# Design review: a minibinder against a pathogen-related protein

The starting design is a three-helix minibinder of 71 residues, set against a eukaryotic pathogen-related protein.

Target: MDTSSTDKVDQQLKELADKHGFLRPDRGDLDNPPAPWREGKPDYRKADLLYFKGKTMNHKPGSLELIVENLVKKWEMEGSHLPDYMTWTTINKEKYRVQANGQKVFSGKESSTIGYYNWLLSTASKELYDSEQHTFESSHSVFPGAFPDGFAWEVLQVFSGPPKVAFSWRHWSNFSGEYKGRVGEGQLVEMHGFAIATVDEQLLIGQLEVYYKPDEFLKAMEGKIPISDVSSGKEILGTGCPIHREK

Starting design: MSFKLTPRDKPLVEIMQEFLEAVVRLRKSGSGDLDEVFDKFREVQKKPKEYSPEEVREAFQSALEKLSSSS

This is the structural model for those sequences.
Amino acid sequence: MDTSSTDKVDQQLKELADKHGFLRPDRGDLDNPPAPWREGKPDYRKADLLYFKGKTMNHKPGSLELIVENLVKKWEMEGSHLPDYMTWTTINKEKYRVQANGQKVFSGKESSTIGYYNWLLSTASKELYDSEQHTFESSHSVFPGAFPDGFAWEVLQVFSGPPKVAFSWRHWSNFSGEYKGRVGEGQLVEMHGFAIATVDEQLLIGQLEVYYKPDEFLKAMEGKIPISDVSSGKEILGTGCPIHREK
Amino acid sequence: MSFKLTPRDKPLVEIMQEFLEAVVRLRKSGSGDLDEVFDKFREVQKKPKEYSPEEVREAFQSALEKLSSSS
């Protein structure tokens, strides 16, 4: 990435933040991690730009919605970039477990070993994605390869507070890379879902349950259905236009 | 239902209970219908527009507590 490209992303982030009062995602101090990063300091600038350009909510400082949003974004960064889950700062290490779509419960060791793509896709139809045939490394090649600018994510609504924090969320990116030989043309891909995070008194995650429909996303990525059909969840979760349509 | 509850309050908690019960069925059977869960969730998202955020959270919290206590 050349300096000119980096400068443009930083400039766009500043402009959008100033214009709309957007707050950058708070993932903590990336210069002082609790353990060495897997592959150098994470760089979320492009994903944050997607987030600013496409977000539909502007949660206020101090709100539970913003606290949950930042907690999950930091948790995602730690799971992707810190190899040993015992070093993460977002979880209750003694209680931490995760599951997708009400199915297999993965321990902290299991889920951190296979990576979040594989446990989150563990309920996908095996002909679309067989998570048991993928490693942390292969999954972190496949999906970032399809979405070179990363994924944006936002909390839409928090339905309950601690200890069981239930919330709806939206996850999106532009398909501009390659997936199974199919070259992306920048098409917007969106997913909507629901989650319940059971947290302790320090707001550390002891259990995370995620509910969403992975097969629609995977079929769209293979060209088996239009990508617009994945975004059909937009009406289900009460999403509207981005806060800004012209930027 | 003949007591202090209004039809508006009763339907919100009931909608949330039905959603959470669908989640429990999905969890227990392993063959639960994910489509059913999301059909119920659509109602969870539509109905709260008639209520304040505080009322929504109180209703959802009540539904969660009932589900946990029924184990």

The binder lies across the target's strands and neighbouring loops. Its F19, F41 and F60 meet a hydrophobic patch around target F159 and F194, while its V23, L26 and F38 gather at target Y211. Binder R27, D35 and R57 form salt bridges with target E209, K213 and E65, respectively.

Every structure and binding effect described here is computed, not measured. All substitutions are in the binder, and each mutant is built on and compared with the working design, the best so far.

## F19→Y + G30→W + R57→S

F19 rests on target F194, G30 grazes Q103, and R57 engages E65, F159 and the V158 backbone. The mutant is far less likely to bind, by the model. It has no reliable placement, leaving the cause unresolved.

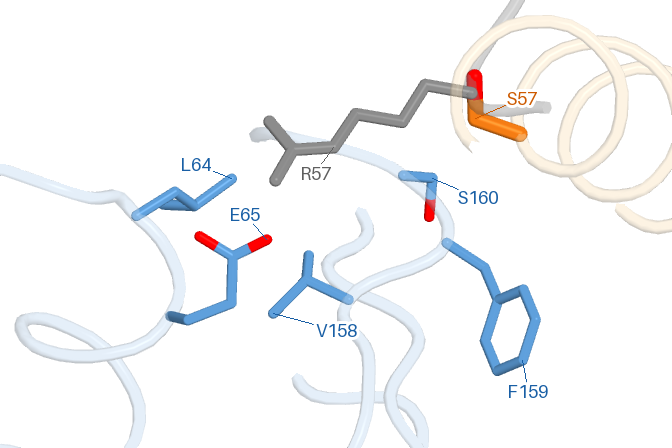
R57→S, laid onto the earlier design's pose near E65, V158 and F159, with the old side chain gray, the new one orange and target residues blue. In every panel, a dashed line is a polar contact in that particular model; some don't hold up in repeat predictions, and the text doesn't count them.

## F41→Y

F41 sits against target F159, S168 and F194. Computed binding drops sharply, and no dependable pose emerges. The only addition is a hydroxyl, which this largely nonpolar site probably cannot accommodate.

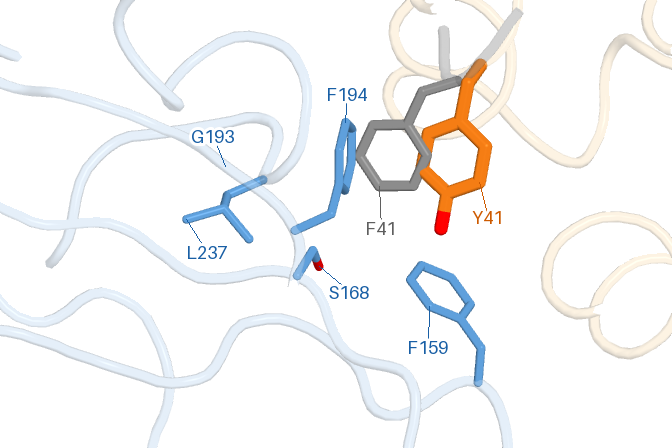
F41→Y beside target F159, S168 and F194.

## S68→E

S68, on helix 3, makes no lasting target contact. The mutant is a better predicted binder and becomes the working design. Glutamate reaches target K164, where opposite charges may help, although no salt bridge appears.

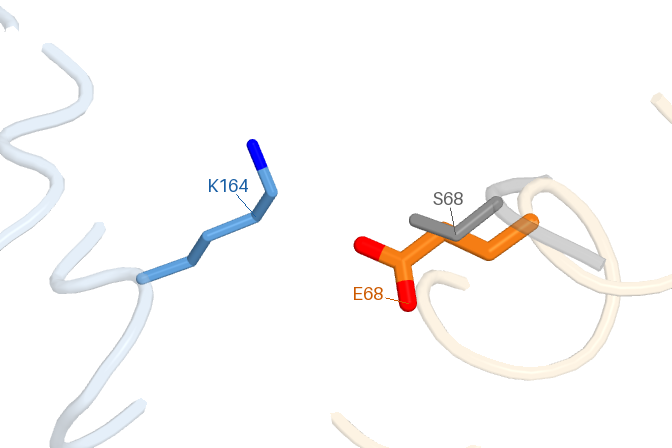
S68→E beside target K164.

## R57→Y

R57 touches target L64 and F159, pairs with E65 and hydrogen-bonds to the V158 backbone. Tyrosine is predicted to impair binding severely. It hydrogen-bonds to E65 and lies against V158 and F159, but the salt bridge and backbone bond disappear. A rigid ring may suit this partly polar spot poorly.

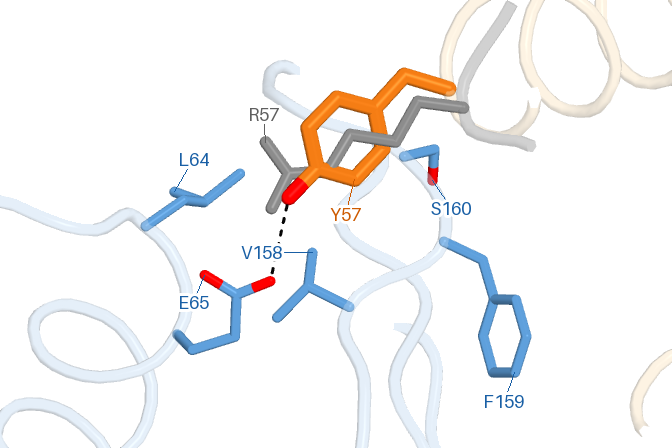
R57→Y near target E65, V158 and F159.

## G32→P + R42→A + Q45→E + P53→K

G32 and P53 have no stable target contacts, R42 brushes target E235, and Q45 leans on I236. This combination comes out ahead in the prediction and is carried forward.

K53 forms a salt bridge with target E65 and A42 meets K234, while P32 skims Q103 and T123, and E45 skims L156 and S168. Binder F38 loses target G193, and R57 loses F159. The new charge pair or a stiffer loop could help, but neither is isolated.

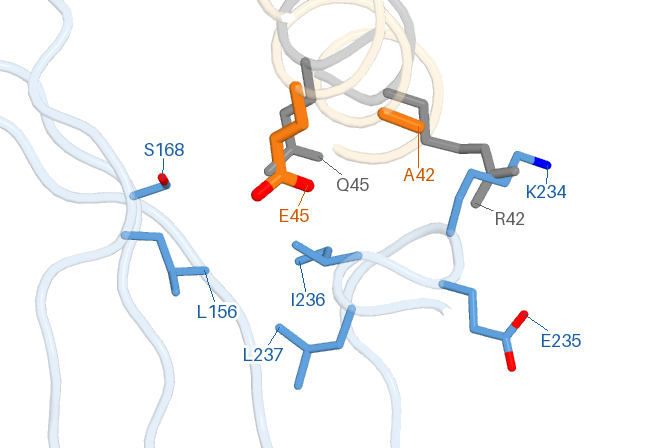
Q45→E + R42→A near target L156, S168, K234, E235 and I236.

## G30→Q + F38→W + K46→D + F60→V

F38 nestles against target Y211, Y212, K213 and S232, and F60 covers F159 and A166. G30 grazes Q103, while K46 is uninvolved. Computed binding goes down steeply. W38 trades Y211 and S232 for H192 and G193, V60 trades A166 for S160, and Q30 and D46 hold no contact. Reshaping both aromatic positions plausibly spoils the fit.

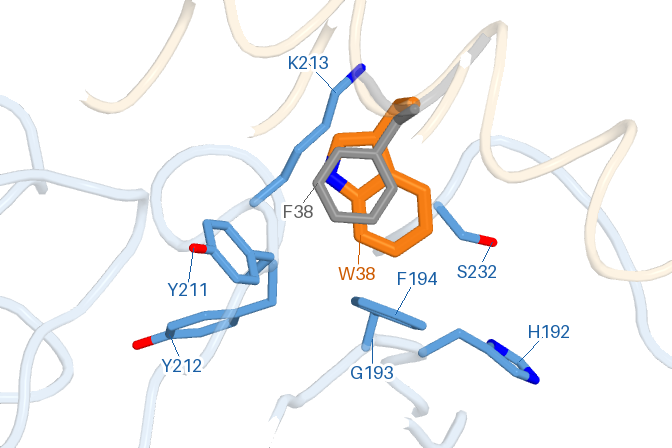
F38→W among target H192, G193, Y211, Y212 and K213.

## F60→A

This substitution removes the ring covering target F159 and A166. The mutant is a poorer predicted binder. Alanine retains only F159, suggesting that a large side chain is needed to span the patch.

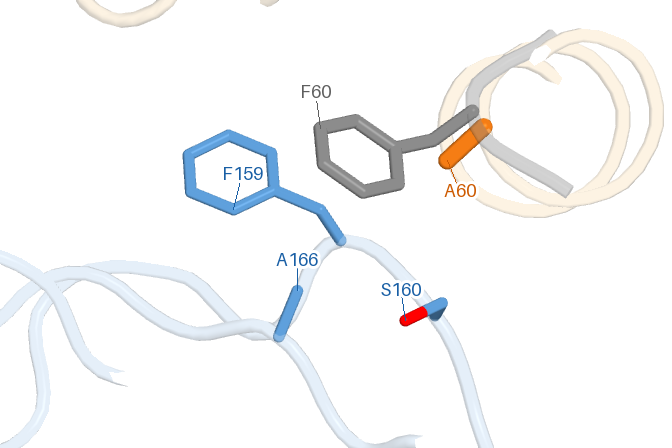
F60→A beside target F159, S160 and A166.

## F19→G + F38→M + K53→N

F19 contacts target F194, F38 occupies the site around Y211, and K53 pairs with E65. The mutant falls far behind in the prediction. Methionine keeps most of the contacts at 38, but G19 leaves F194 and N53 only brushes E65 and Q157. Lost packing, the lost salt bridge and glycine's weak helix propensity could all contribute.

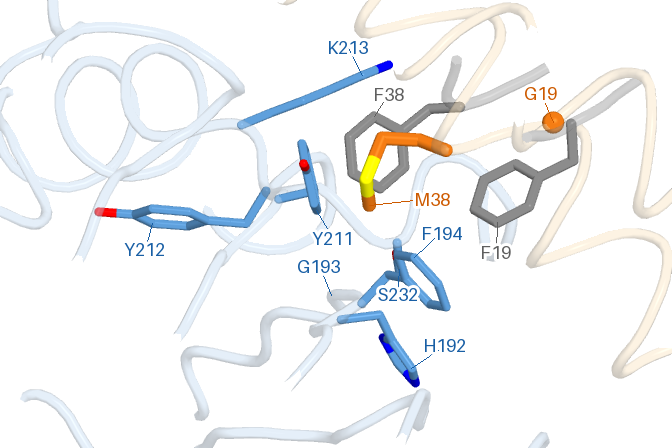
F38→M + F19→G near target F194, Y211, Y212 and K213.

## R57→N

R57 touches target L64 and bonds with E65 and the V158 backbone. Computed binding is essentially unchanged, and the working design keeps arginine. Asparagine instead meets target S160 and hydrogen-bonds to the G161 backbone. These contacts may compensate, and with binder K53 now paired to E65, arginine's charge may be dispensable.

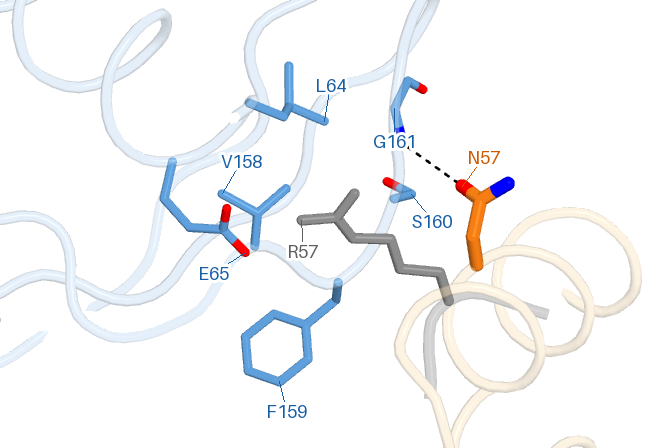
R57→N near target E65, V158, S160 and G161.

## F41→N

F41 here lies against target S168, G193 and F194. With asparagine, the design is much less likely to bind, by the model. The pose moves, and N41 scarcely reaches F194. Together with the tyrosine result, this suggests the site needs nonpolar bulk.

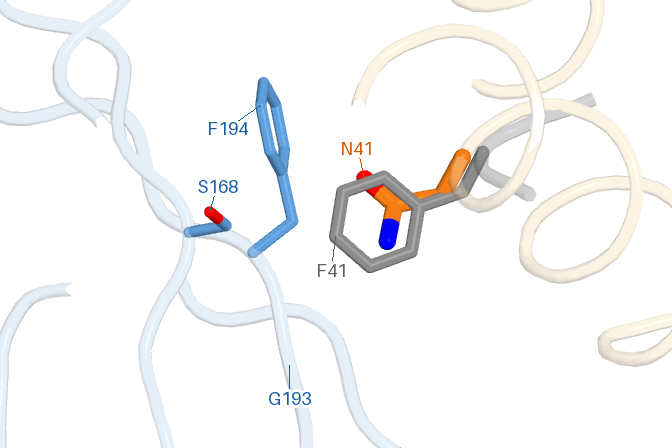
F41→N beside target S168, G193 and F194.

## V23→A + F38→Y + E68→W

V23 and F38 both touch target Y211, and E68 now only brushes K164. These changes are predicted to impair binding greatly. A23 and Y38 both lose Y211, which probably outweighs the gains: Y38 hydrogen-bonds to the target's H192 backbone, and W68 lies along K164 and I196 while hydrogen-bonding to E209.

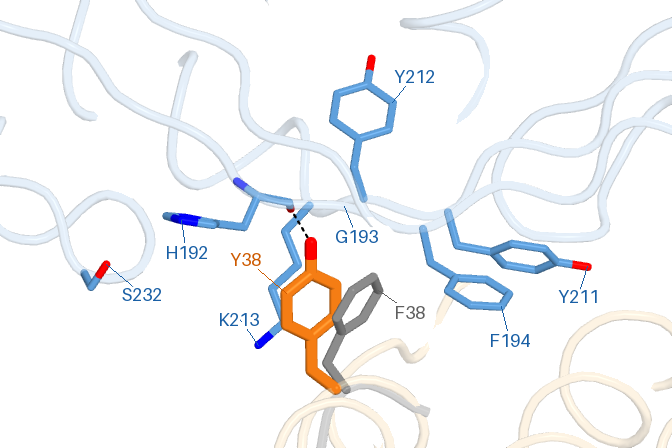
F38→Y near target H192, Y211, Y212 and K213.

## L26→E + D35→N + E45→Y

L26 rests on target N101 and Y211, D35 pairs with K213, and E45 skims L156 and S168. The result is a much poorer predicted binder, which the model cannot place with confidence. Burying a charge at 26 and neutralizing 35 are possible causes.

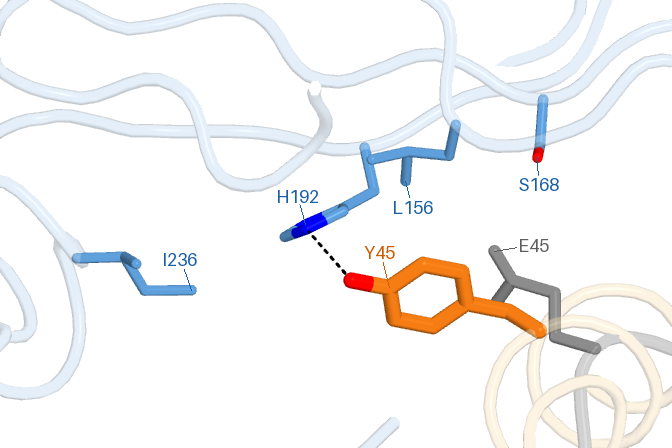
E45→Y near target L156, S168, H192 and I236.

## L26→I + V56→F + R57→A

L26 contacts target N101 and Y211, with a backbone hydrogen bond to Q103. V56 grazes Q157 and F159, and R57 bonds with E65 and V158. Computed binding falls substantially. I26 preserves leucine's contacts and F56 settles against F159, but A57 only brushes F159 and S160. Unlike asparagine, alanine offers no replacement hydrogen bond, though the other substitutions may also cost something.

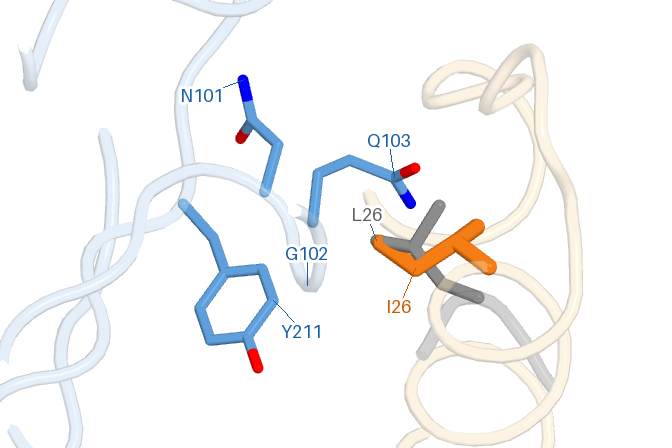
L26→I beside target N101, Q103 and Y211.

## S31→P + L34→I + F41→H + E45→Y

S31 grazes target Q103, L34 touches N101 and K213, F41 meets S168, G193 and F194, and E45 skims L156 and S168. The prediction puts this mutant far behind. P31 and I34 keep the old contacts and Y45 leans on S168, but H41 retains only F194. The polar ring is a likely cause, given the single substitutions at 41.

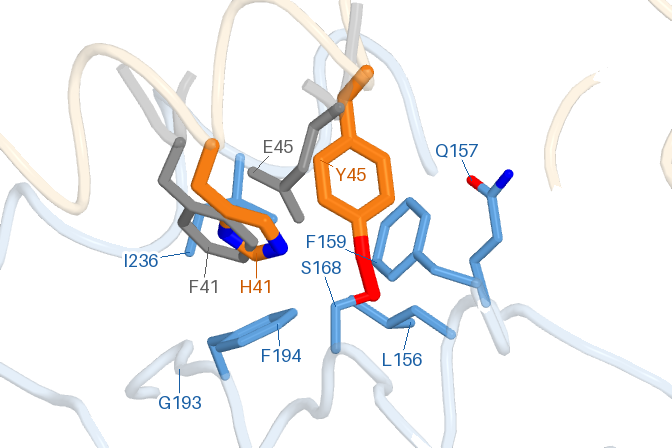
E45→Y + F41→H near target L156, S168, G193 and F194.

## R27→E + L34→Q + V37→I

R27 touches target G102 and pairs with E209, L34 meets N101 and K213, and V37 has no lasting contact. The model finds the mutant far less likely to bind. E27 hydrogen-bonds to target Y211 but puts negative charge beside E209, and Q34 makes only glancing contacts. Repulsion and looser packing probably outweigh I37's new contact with Y211.

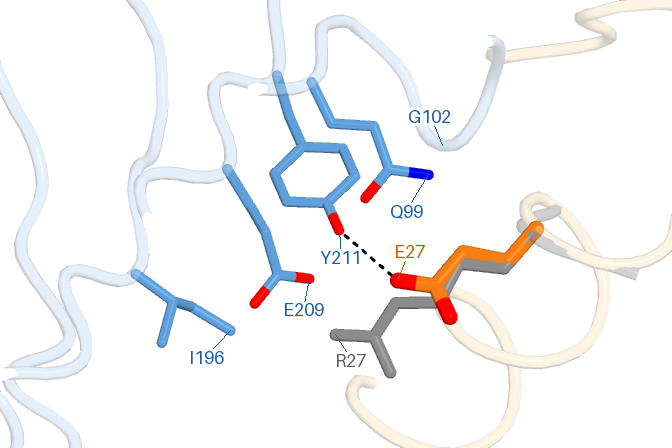
R27→E near target G102, E209 and Y211.

## D9→Q + L34→V + K66→R

Of these residues, only L34 steadily touches the target, at N101 and K213. Computed binding goes up, and the mutant becomes the working design. V34 keeps both contacts, while Q9 and R66 stay off the interface. Binder L26 gains target G102, P32 settles on T123, and F38 regains G193. The loop may sit more snugly, but no single substitution can be credited.

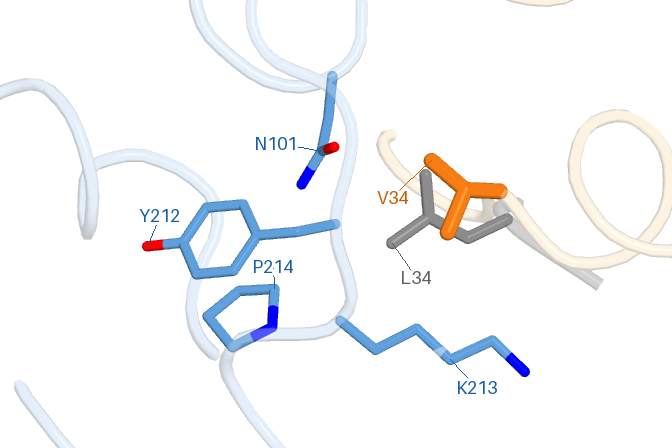
L34→V beside target N101, Y212 and K213.

## V23→A + L26→S + P32→A + L64→T

V23 and L26 touch target Y211, L26 also engages N101, G102 and Q103, P32 meets T123, and binder L64 rests on K164. The mutant is a far poorer predicted binder. S26 hydrogen-bonds to the N101 backbone but leaves Y211, A23 and A32 make only faint contacts, and T64 loses K164. The combined loss of nonpolar packing is the likely reason.

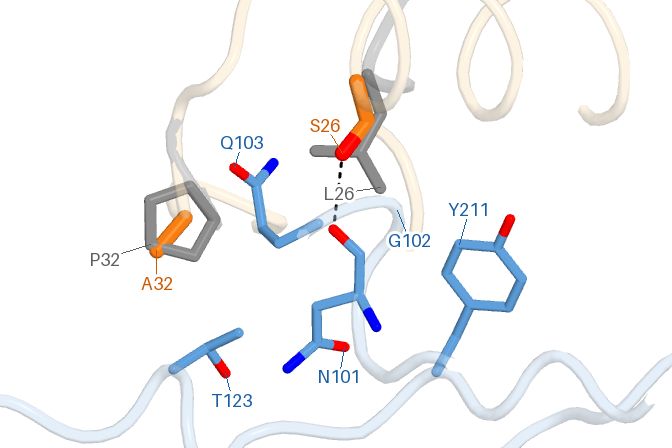
L26→S + P32→A near target N101, Q103, T123 and Y211.

## The resulting design

The best design carries D9→Q + G32→P + L34→V + R42→A + Q45→E + P53→K + K66→R + S68→E. It is a far better predicted binder than the start, with a confidently modelled interface.

Final design: MSFKLTPRQKPLVEIMQEFLEAVVRLRKSGSPDVDEVFDKFAEVEKKPKEYSKEEVREAFQSALERLESSS

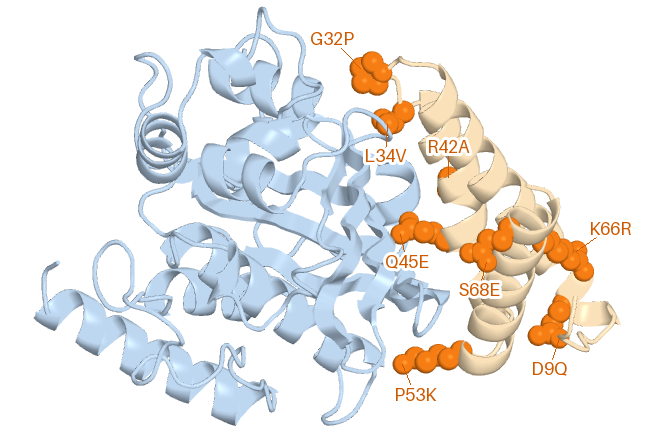
The final complex, with the target pale blue, the binder pale orange and side chains that differ from the start as orange spheres.

## What this target wants

The predictions favor phenylalanine at binder positions 41 and 60, over the target's F159, F194 and A166 patch. They also favor keeping F19 against target F194, V23, L26 and F38 around Y211, and a compact nonpolar residue at 34, although this evidence comes from combined substitutions.

Around that core, the favored designs match charges: binder R27 with target E209, D35 with K213, K53 with E65, and E68 near K164. Position 57 accepts arginine or, with K53 present, asparagine.

The predictions argue against polar groups at 41, a small residue at 60 and tyrosine at 57. Less directly, they discourage acid beside target E209 and any loss of nonpolar cover around target Y211.